The target was a beta-lactamase hydrolase-like protein phosphatase-like domain-containing protein from Betaproteobacteria: MSQFKPVEDHVFIGPQPSPDDLENARQLGIKTVIDFRLPCETASPNETLVKRFGLDYIPIPVDKALPLERQIDDLDSAMQNKQGPFLLHCATGARAALLLALSRARQNGWTVEQTFAQAQTMGFDLRASPAFSSFVNQVISANTRPADKLIAPEGT

The starting binder was a nanobody, numbered sequentially along its chain: QVQLQESGGGLVQAGGSLRLSCAASGSDDTINLMGWYRQAPGKQRELVAHSFLGGGTNYADSVKGRFTISRDNAKNTVYLQMNSLKPEDTAVYYCNAFLKDAGGIWSEYWGQGTQVTVSS

Backbone model:
Amino acid sequence: MSQFKPVEDHVFIGPQPSPDDLENARQLGIKTVIDFRLPCETASPNETLVKRFGLDYIPIPVDKALPLERQIDDLDSAMQNKQGPFLLHCATGARAALLLALSRARQNGWTVEQTFAQAQTMGFDLRASPAFSSFVNQVISANTRPADKLIAPEGT
Amino acid sequence: QVQLQESGGGLVQAGGSLRLSCAASGSDDTINLMGWYRQAPGKQRELVAHSFLGGGTNYADSVKGRFTISRDNAKNTVYLQMNSLKPEDTAVYYCNAFLKDAGGIWSEYWGQGTQVTVSS
Repeated sequence: MSQFKPVEDHVFIGPQPSPDDLENARQLGIKTVIDFRLPCETASPNETLVKRFGLDYIPIPVDKALPLERQIDDLDSAMQNKQGPFLLHCATGARAALLLALSRARQNGWTVEQTFAQAQTMGFDLRASPAFSSFVNQVISANTRPADKLIAPEGT
Repeated sequence: QVQLQESGGGLVQAGGSLRLSCAASGSDDTINLMGWYRQAPGKQRELVAHSFLGGGTNYADSVKGRFTISRDNAKNTVYLQMNSLKPEDTAVYYCNAFLKDAGGIWSEYWGQGTQVTVSS
């Protein structure tokens, strides 16, 4: 059975896929794989493996100790510019859930609590990581100040 | 525990239409993804179409423009309208559903299939 969870329309989250899991992803109609692992977490070229199954591959490496807001922008851009359905993965799926939840939080104006709750529905307790919890608070705090969108560069 | 019941299959001439239905029963849980797969003799099962809970759809290239998937969330039912049928569409059509149960566990279910035969 698939280890990939359909957490929203056209988006699946899962752990590190095996070759059998990538065949299952292909059979599910997934077109693009977004991999949030660091290069040092892979035993072989991820892009080569994923492309053997006819899937597009986008790396967005995330250090779980230091996620960056630009990585949310990279996820948004990837999902806008590539065809879904998407498989978002890292080792366990937690970094994928972090970035997806924050992408939707910025789009929908979610509070910190709503953001954690949504990641929990995806199966991930982001509060359990101090780095992820701090990052969620940081991103949401920046997003709840609408005037920052109009402030001159020296004020942002 | 969840049961998927397909209906609407049959024999039809090329160029004709059929409408498949699949009703899910045996659970009050939200069904996150419902869809159709098909398997022709001697071939592997392949995706035909998905309908996501939020209204998104996805189609195999071979059926785009001819098949339309829709769902009625109140009835936990998915439909596949198949127009401009070709002999290549001949297959057993299987309903598929993904859901998260009350305990938060994801599960996948399959129907028993309904035969669609398109004669030339």

The site centred on the target's K5–E8 strand, the D9–H10 loop and F12, flanked by S2, L28, P85 and T121. The binder's CDR2 lay against that loop, while CDR1 and CDR3 met around target P6. All structures and outcomes here were computed, and none was checked by experiment. Each candidate was compared with the template, the best design up to that point.

The first candidate, F52L, replaced a CDR2 ring that packed against target D9, H10 and F12. Predicted affinity fell sharply, and no reliable pose emerged. Leucine probably could not supply the broad, flat surface that the ring offered H10 and F12.

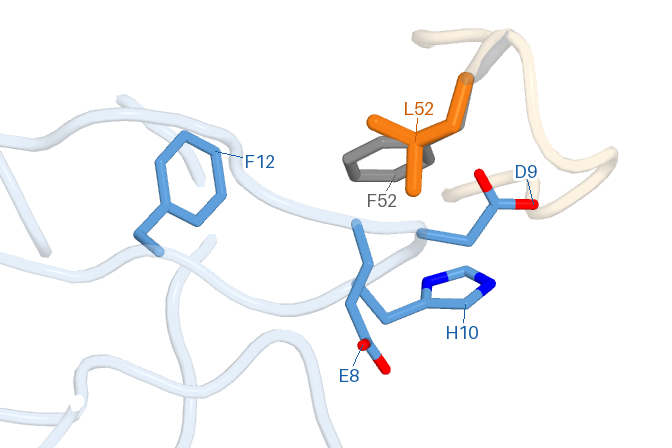
F52L on the template's pose beside target D9, H10 and F12, with the old side chain gray, the new one orange and target residues blue. Each close-up shows one of several predicted models, with close polar atoms joined by dashes; the discussion ignores those that don't recur across predictions.

G55H changed a CDR2 glycine whose backbone hydrogen-bonded to target D9. The predicted effect was strongly unfavorable, and the binder could not be placed with confidence. The turn may need glycine's conformational freedom, or lack room for histidine.

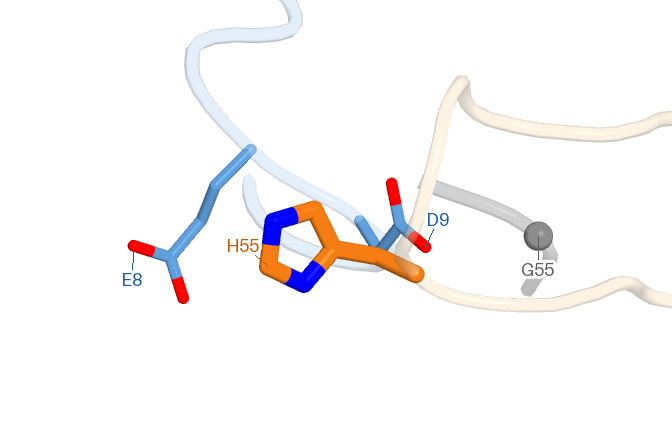
G55H on the template's pose, near target E8 and D9.

Next, F52S removed the CDR2 ring, T57H replaced a threonine grazing target H10, and W106V removed a CDR3 indole lying on target K5 and P6. This variant performed worse than the template in the prediction. It bound in a different pose, with S52 brushing target D20, E23 and N24, the H57 backbone bonding to Q27, and V106 against P19. Losing both aromatics plausibly unseated it, though the mutations could not be separated.

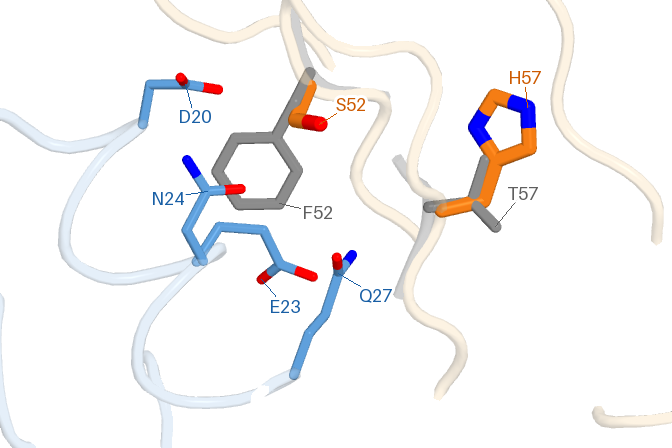
F52S and T57H near target D20, E23, N24 and Q27, with the template laid onto the new pose.

N32Y, at a CDR1 position just touching target P6, made for a better predicted binder and became the template. The tyrosine brushed both P6 and V7, a small addition that hardly explained the gain.

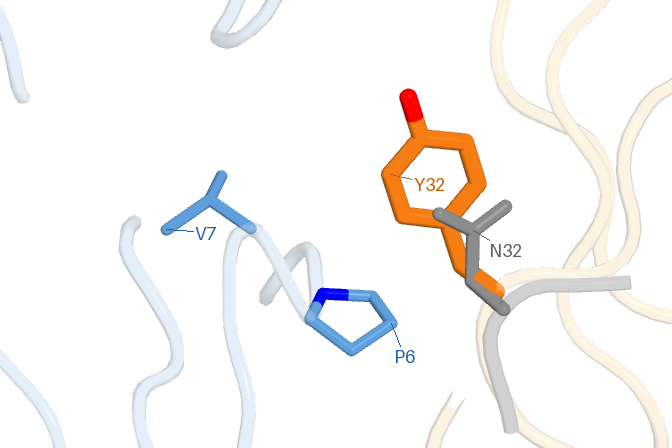
N32Y beside target P6 and V7.

F98Y added a hydroxyl to a CDR3 ring resting on target S2, P6 and L28. Predicted affinity held about steady, and F98 stayed. Tyrosine kept the same contacts, so the hydroxyl apparently added little in this setting.

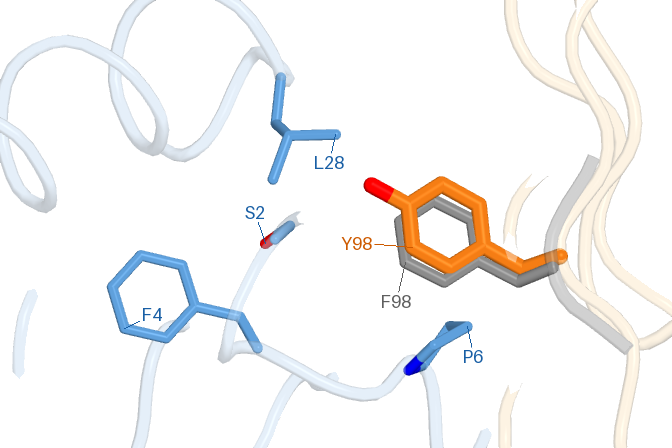
F98Y among target S2, F4, P6 and L28.

G56L altered another CDR2 glycine whose backbone bonded to target D9. The modelled effect was very unfavorable. The bond survived, and the leucine even packed on D9 and H10, so the contacts did not account for the loss. Strain in the glycine-rich turn was one possibility.

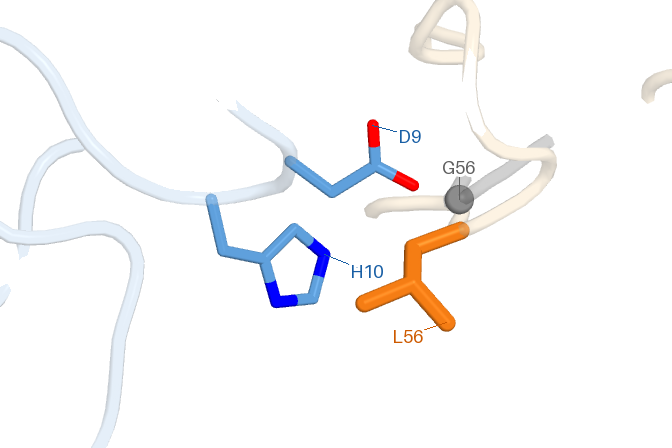
G56L beside target D9 and H10.

F52Y put a hydroxyl on the ring facing target D9, H10 and F12. It was predicted to perform far worse than the template. With no dependable pose to inspect, the cause remained unclear.

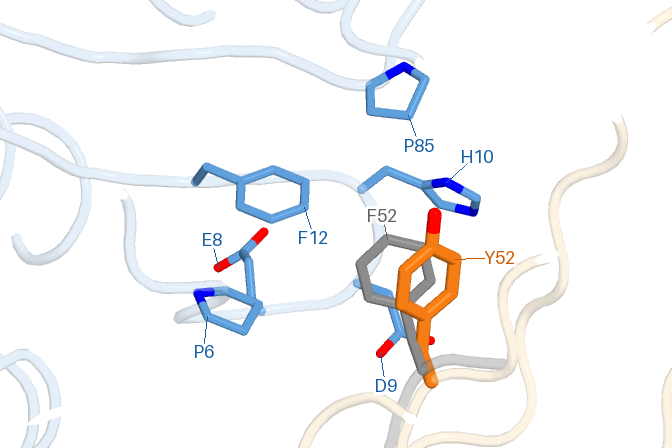
F52Y on the template's pose, among target residues including D9, H10 and F12.

S107T, at a CDR3 serine with no lasting target contact, made for a worse predicted binder. The threonine only grazed target M1, which explained little, although its branched side chain might have disturbed the loop.

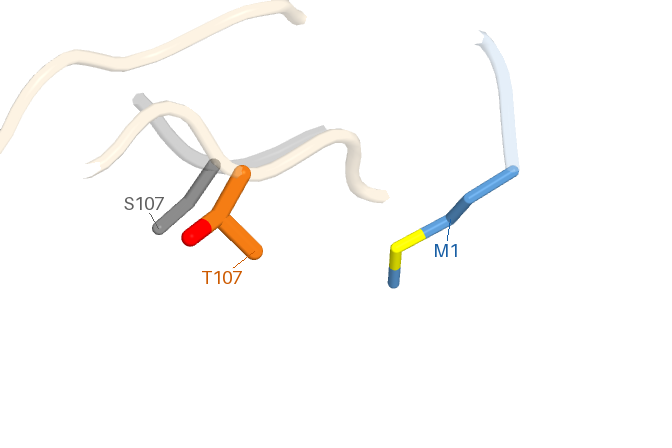
S107T near target M1.

D101S changed another CDR3 residue without a stable contact. Predicted affinity rose, and the mutation joined N32Y in the template. The serine made no steady contact either, so any benefit was presumably indirect, through loop shape or the removal of a negative charge.

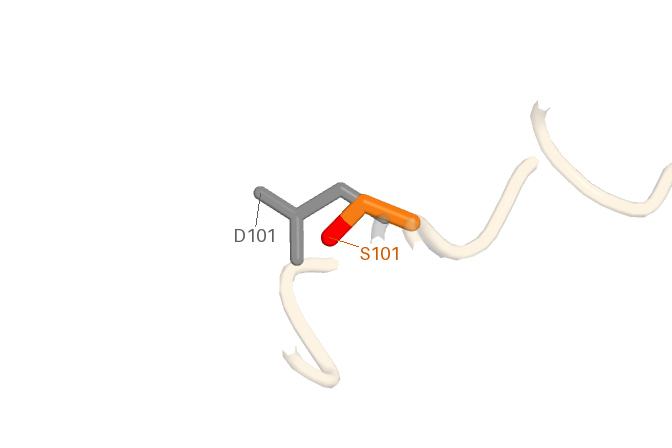
D101S, with no target residue close enough to draw.

Y32N, K100T and E108Q came together. Y32 had brushed target P6 and V7, while in CDR3, K100 and E108 had hydrogen-bonded to the backbones of target T121 and S2, respectively. The predicted effect was roughly neutral, and the template stood. N32 grazed only P6, and both bonds gave way to light touches, but binder W106 now packed on target M122 and bonded to its backbone, perhaps compensating.

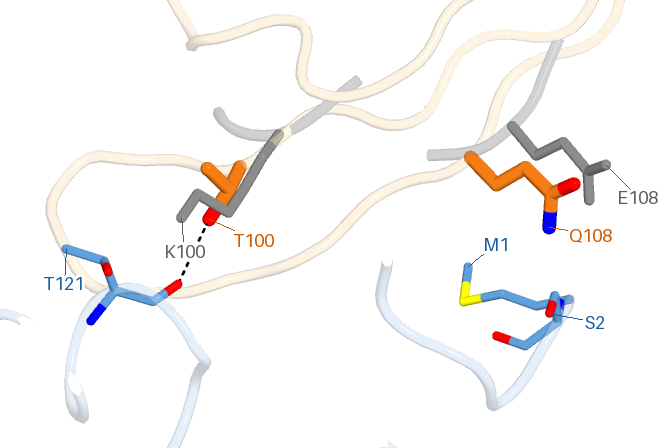
E108Q and K100T beside target M1, S2 and T121.

F52Y, G55S and N58E altered the CDR2 ring, a glycine bonded to target D9, and an asparagine packed on target P85. The variant fared far worse in the prediction and had no credible pose. A crowded turn, or a new carboxylate near the acidic target loop, could have contributed, but F52Y alone had already done as badly.

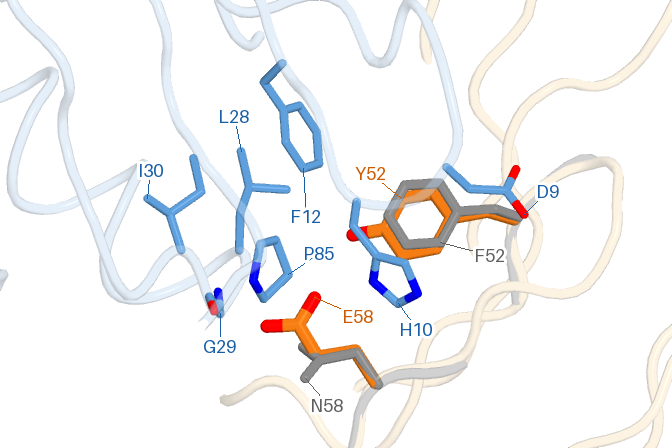
F52Y and N58E on the template's pose, near target residues including D9, H10, F12 and P85.

G54A added a methyl to the remaining CDR2 glycine bonded to target D9. It made for a much worse predicted binder. The backbone bond persisted, but binder F98 lost its packing on target L28, suggesting that even a small change in this turn could shift the wider interface.

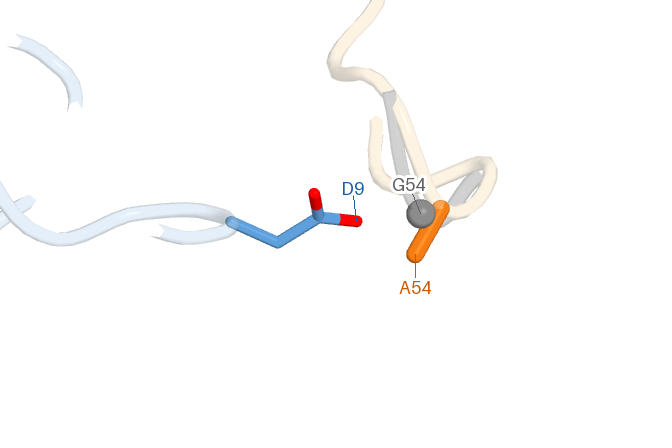
G54A beside target D9.

F52Y was then tried alone on the template carrying S101, again changing the ring against target D9, H10 and F12. Predicted affinity dropped steeply, and no convincing pose was found. D101S had evidently not been enough to accommodate the tyrosine.

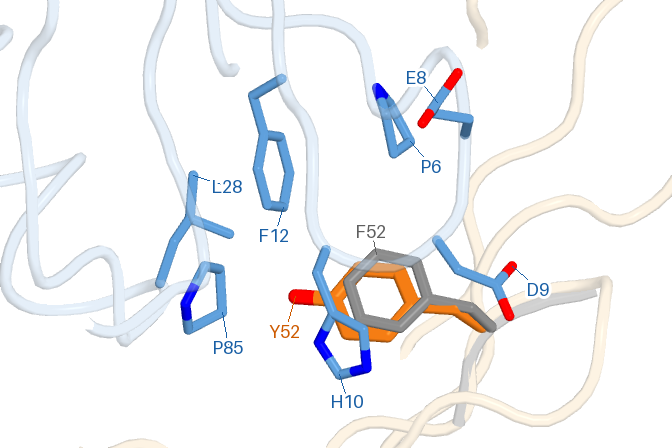
F52Y on the template's pose, near target residues including D9, H10, F12 and L28.

Y32T, L33P and K100R changed the light CDR1 contact with target P6 and V7, the adjacent leucine packed on target P6 and F12, and the lysine bonded to target T121. The predicted effect was severely unfavorable, leaving no trustworthy pose. Proline, which restricts the backbone and lacks an amide hydrogen, was a plausible cause, but was never tested alone.

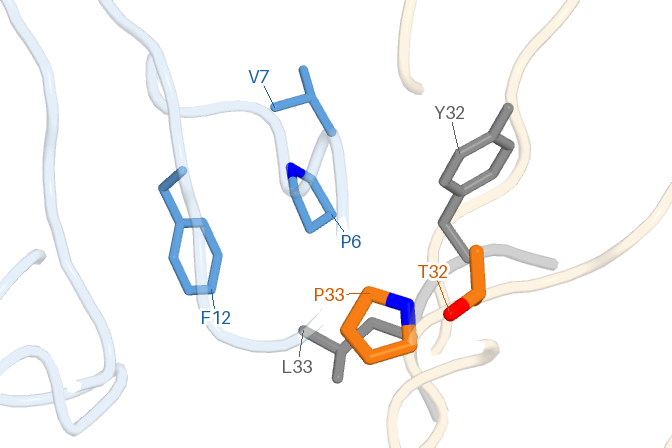
L33P and Y32T on the template's pose, beside target P6, V7 and F12.

Y32N, F52Y and K100S together changed the residue brushing target P6 and V7, the ring on target D9, H10 and F12, and the lysine bonded to target T121. This variant outperformed the template in the prediction and replaced it. N32 grazed P6, Y52 packed where phenylalanine had, and S100 made no steady contact. New hydrogen bonds joined the binder's T57 backbone to target H10, its G103 backbone to target Q120, and W106 to the target M122 backbone.

That W106 bond had also appeared in the candidate with N32 and T100, so shortening residue 100 may have let CDR3 settle against the target helix. Tyrosine at 52 evidently depended on its context, though no variant separated the roles of Y32N and K100S.

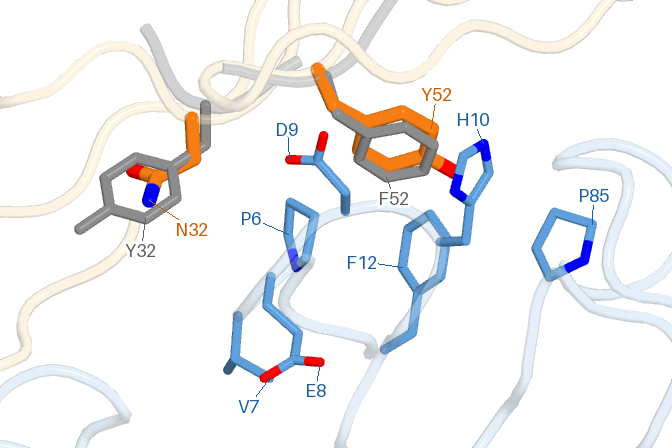
F52Y and Y32N beside target residues including P6, V7, D9, H10 and F12.

L33W, L53V and F98Y changed the leucine on target P6 and F12, a CDR2 leucine grazing target D9, and the ring on target S2, P6 and L28. They made for a far worse predicted binder, in a different pose. W33 kept its packing and bonded to the target E8 backbone, V53 lost contact, and Y98 moved to target V7, packing on it and bonding to its backbone. Since F98Y had been neutral earlier, the bulky tryptophan was a reasonable suspect, though unproven.

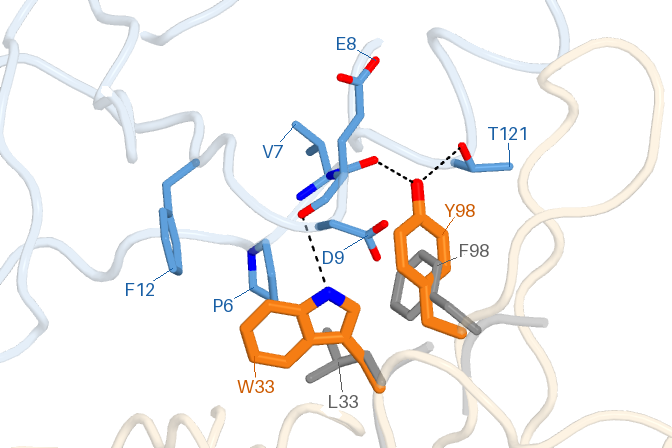
F98Y and L33W near target P6, V7, E8 and F12, with the template laid onto the new pose.

The best design overall carried F52Y, K100S and D101S, with position 32 back to asparagine. It was predicted to bind far better than the start, through a confidently modelled interface: QVQLQESGGGLVQAGGSLRLSCAASGSDDTINLMGWYRQAPGKQRELVAHSYLGGGTNYADSVKGRFTISRDNAKNTVYLQMNSLKPEDTAVYYCNAFLSSAGGIWSEYWGQGTQVTVSS

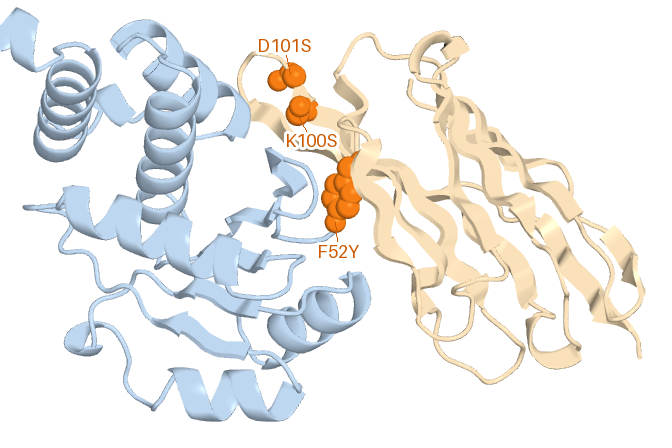
The whole final complex, with the target pale blue, the binder pale orange and side chains that differ from the start as orange spheres.

For this target, the predictions favored glycines at binder positions 54–56, presenting their backbone to target D9, and an aromatic ring at 52 against D9, H10 and F12. Tyrosine served there only alongside N32 and S100. Around target P6, they favored keeping leucine at 33, an aromatic at 98 and tryptophan at 106, which also reached target T121 and M122. Small, neutral residues at 100 and 101 suited CDR3, while the best design retained H50 on target L28, N58 on P85 and E108 bonded to S2. The changes to avoid were side chains in the glycine turn, loss of the ring at 52, threonine at 107 and, less certainly, proline or tryptophan at 33.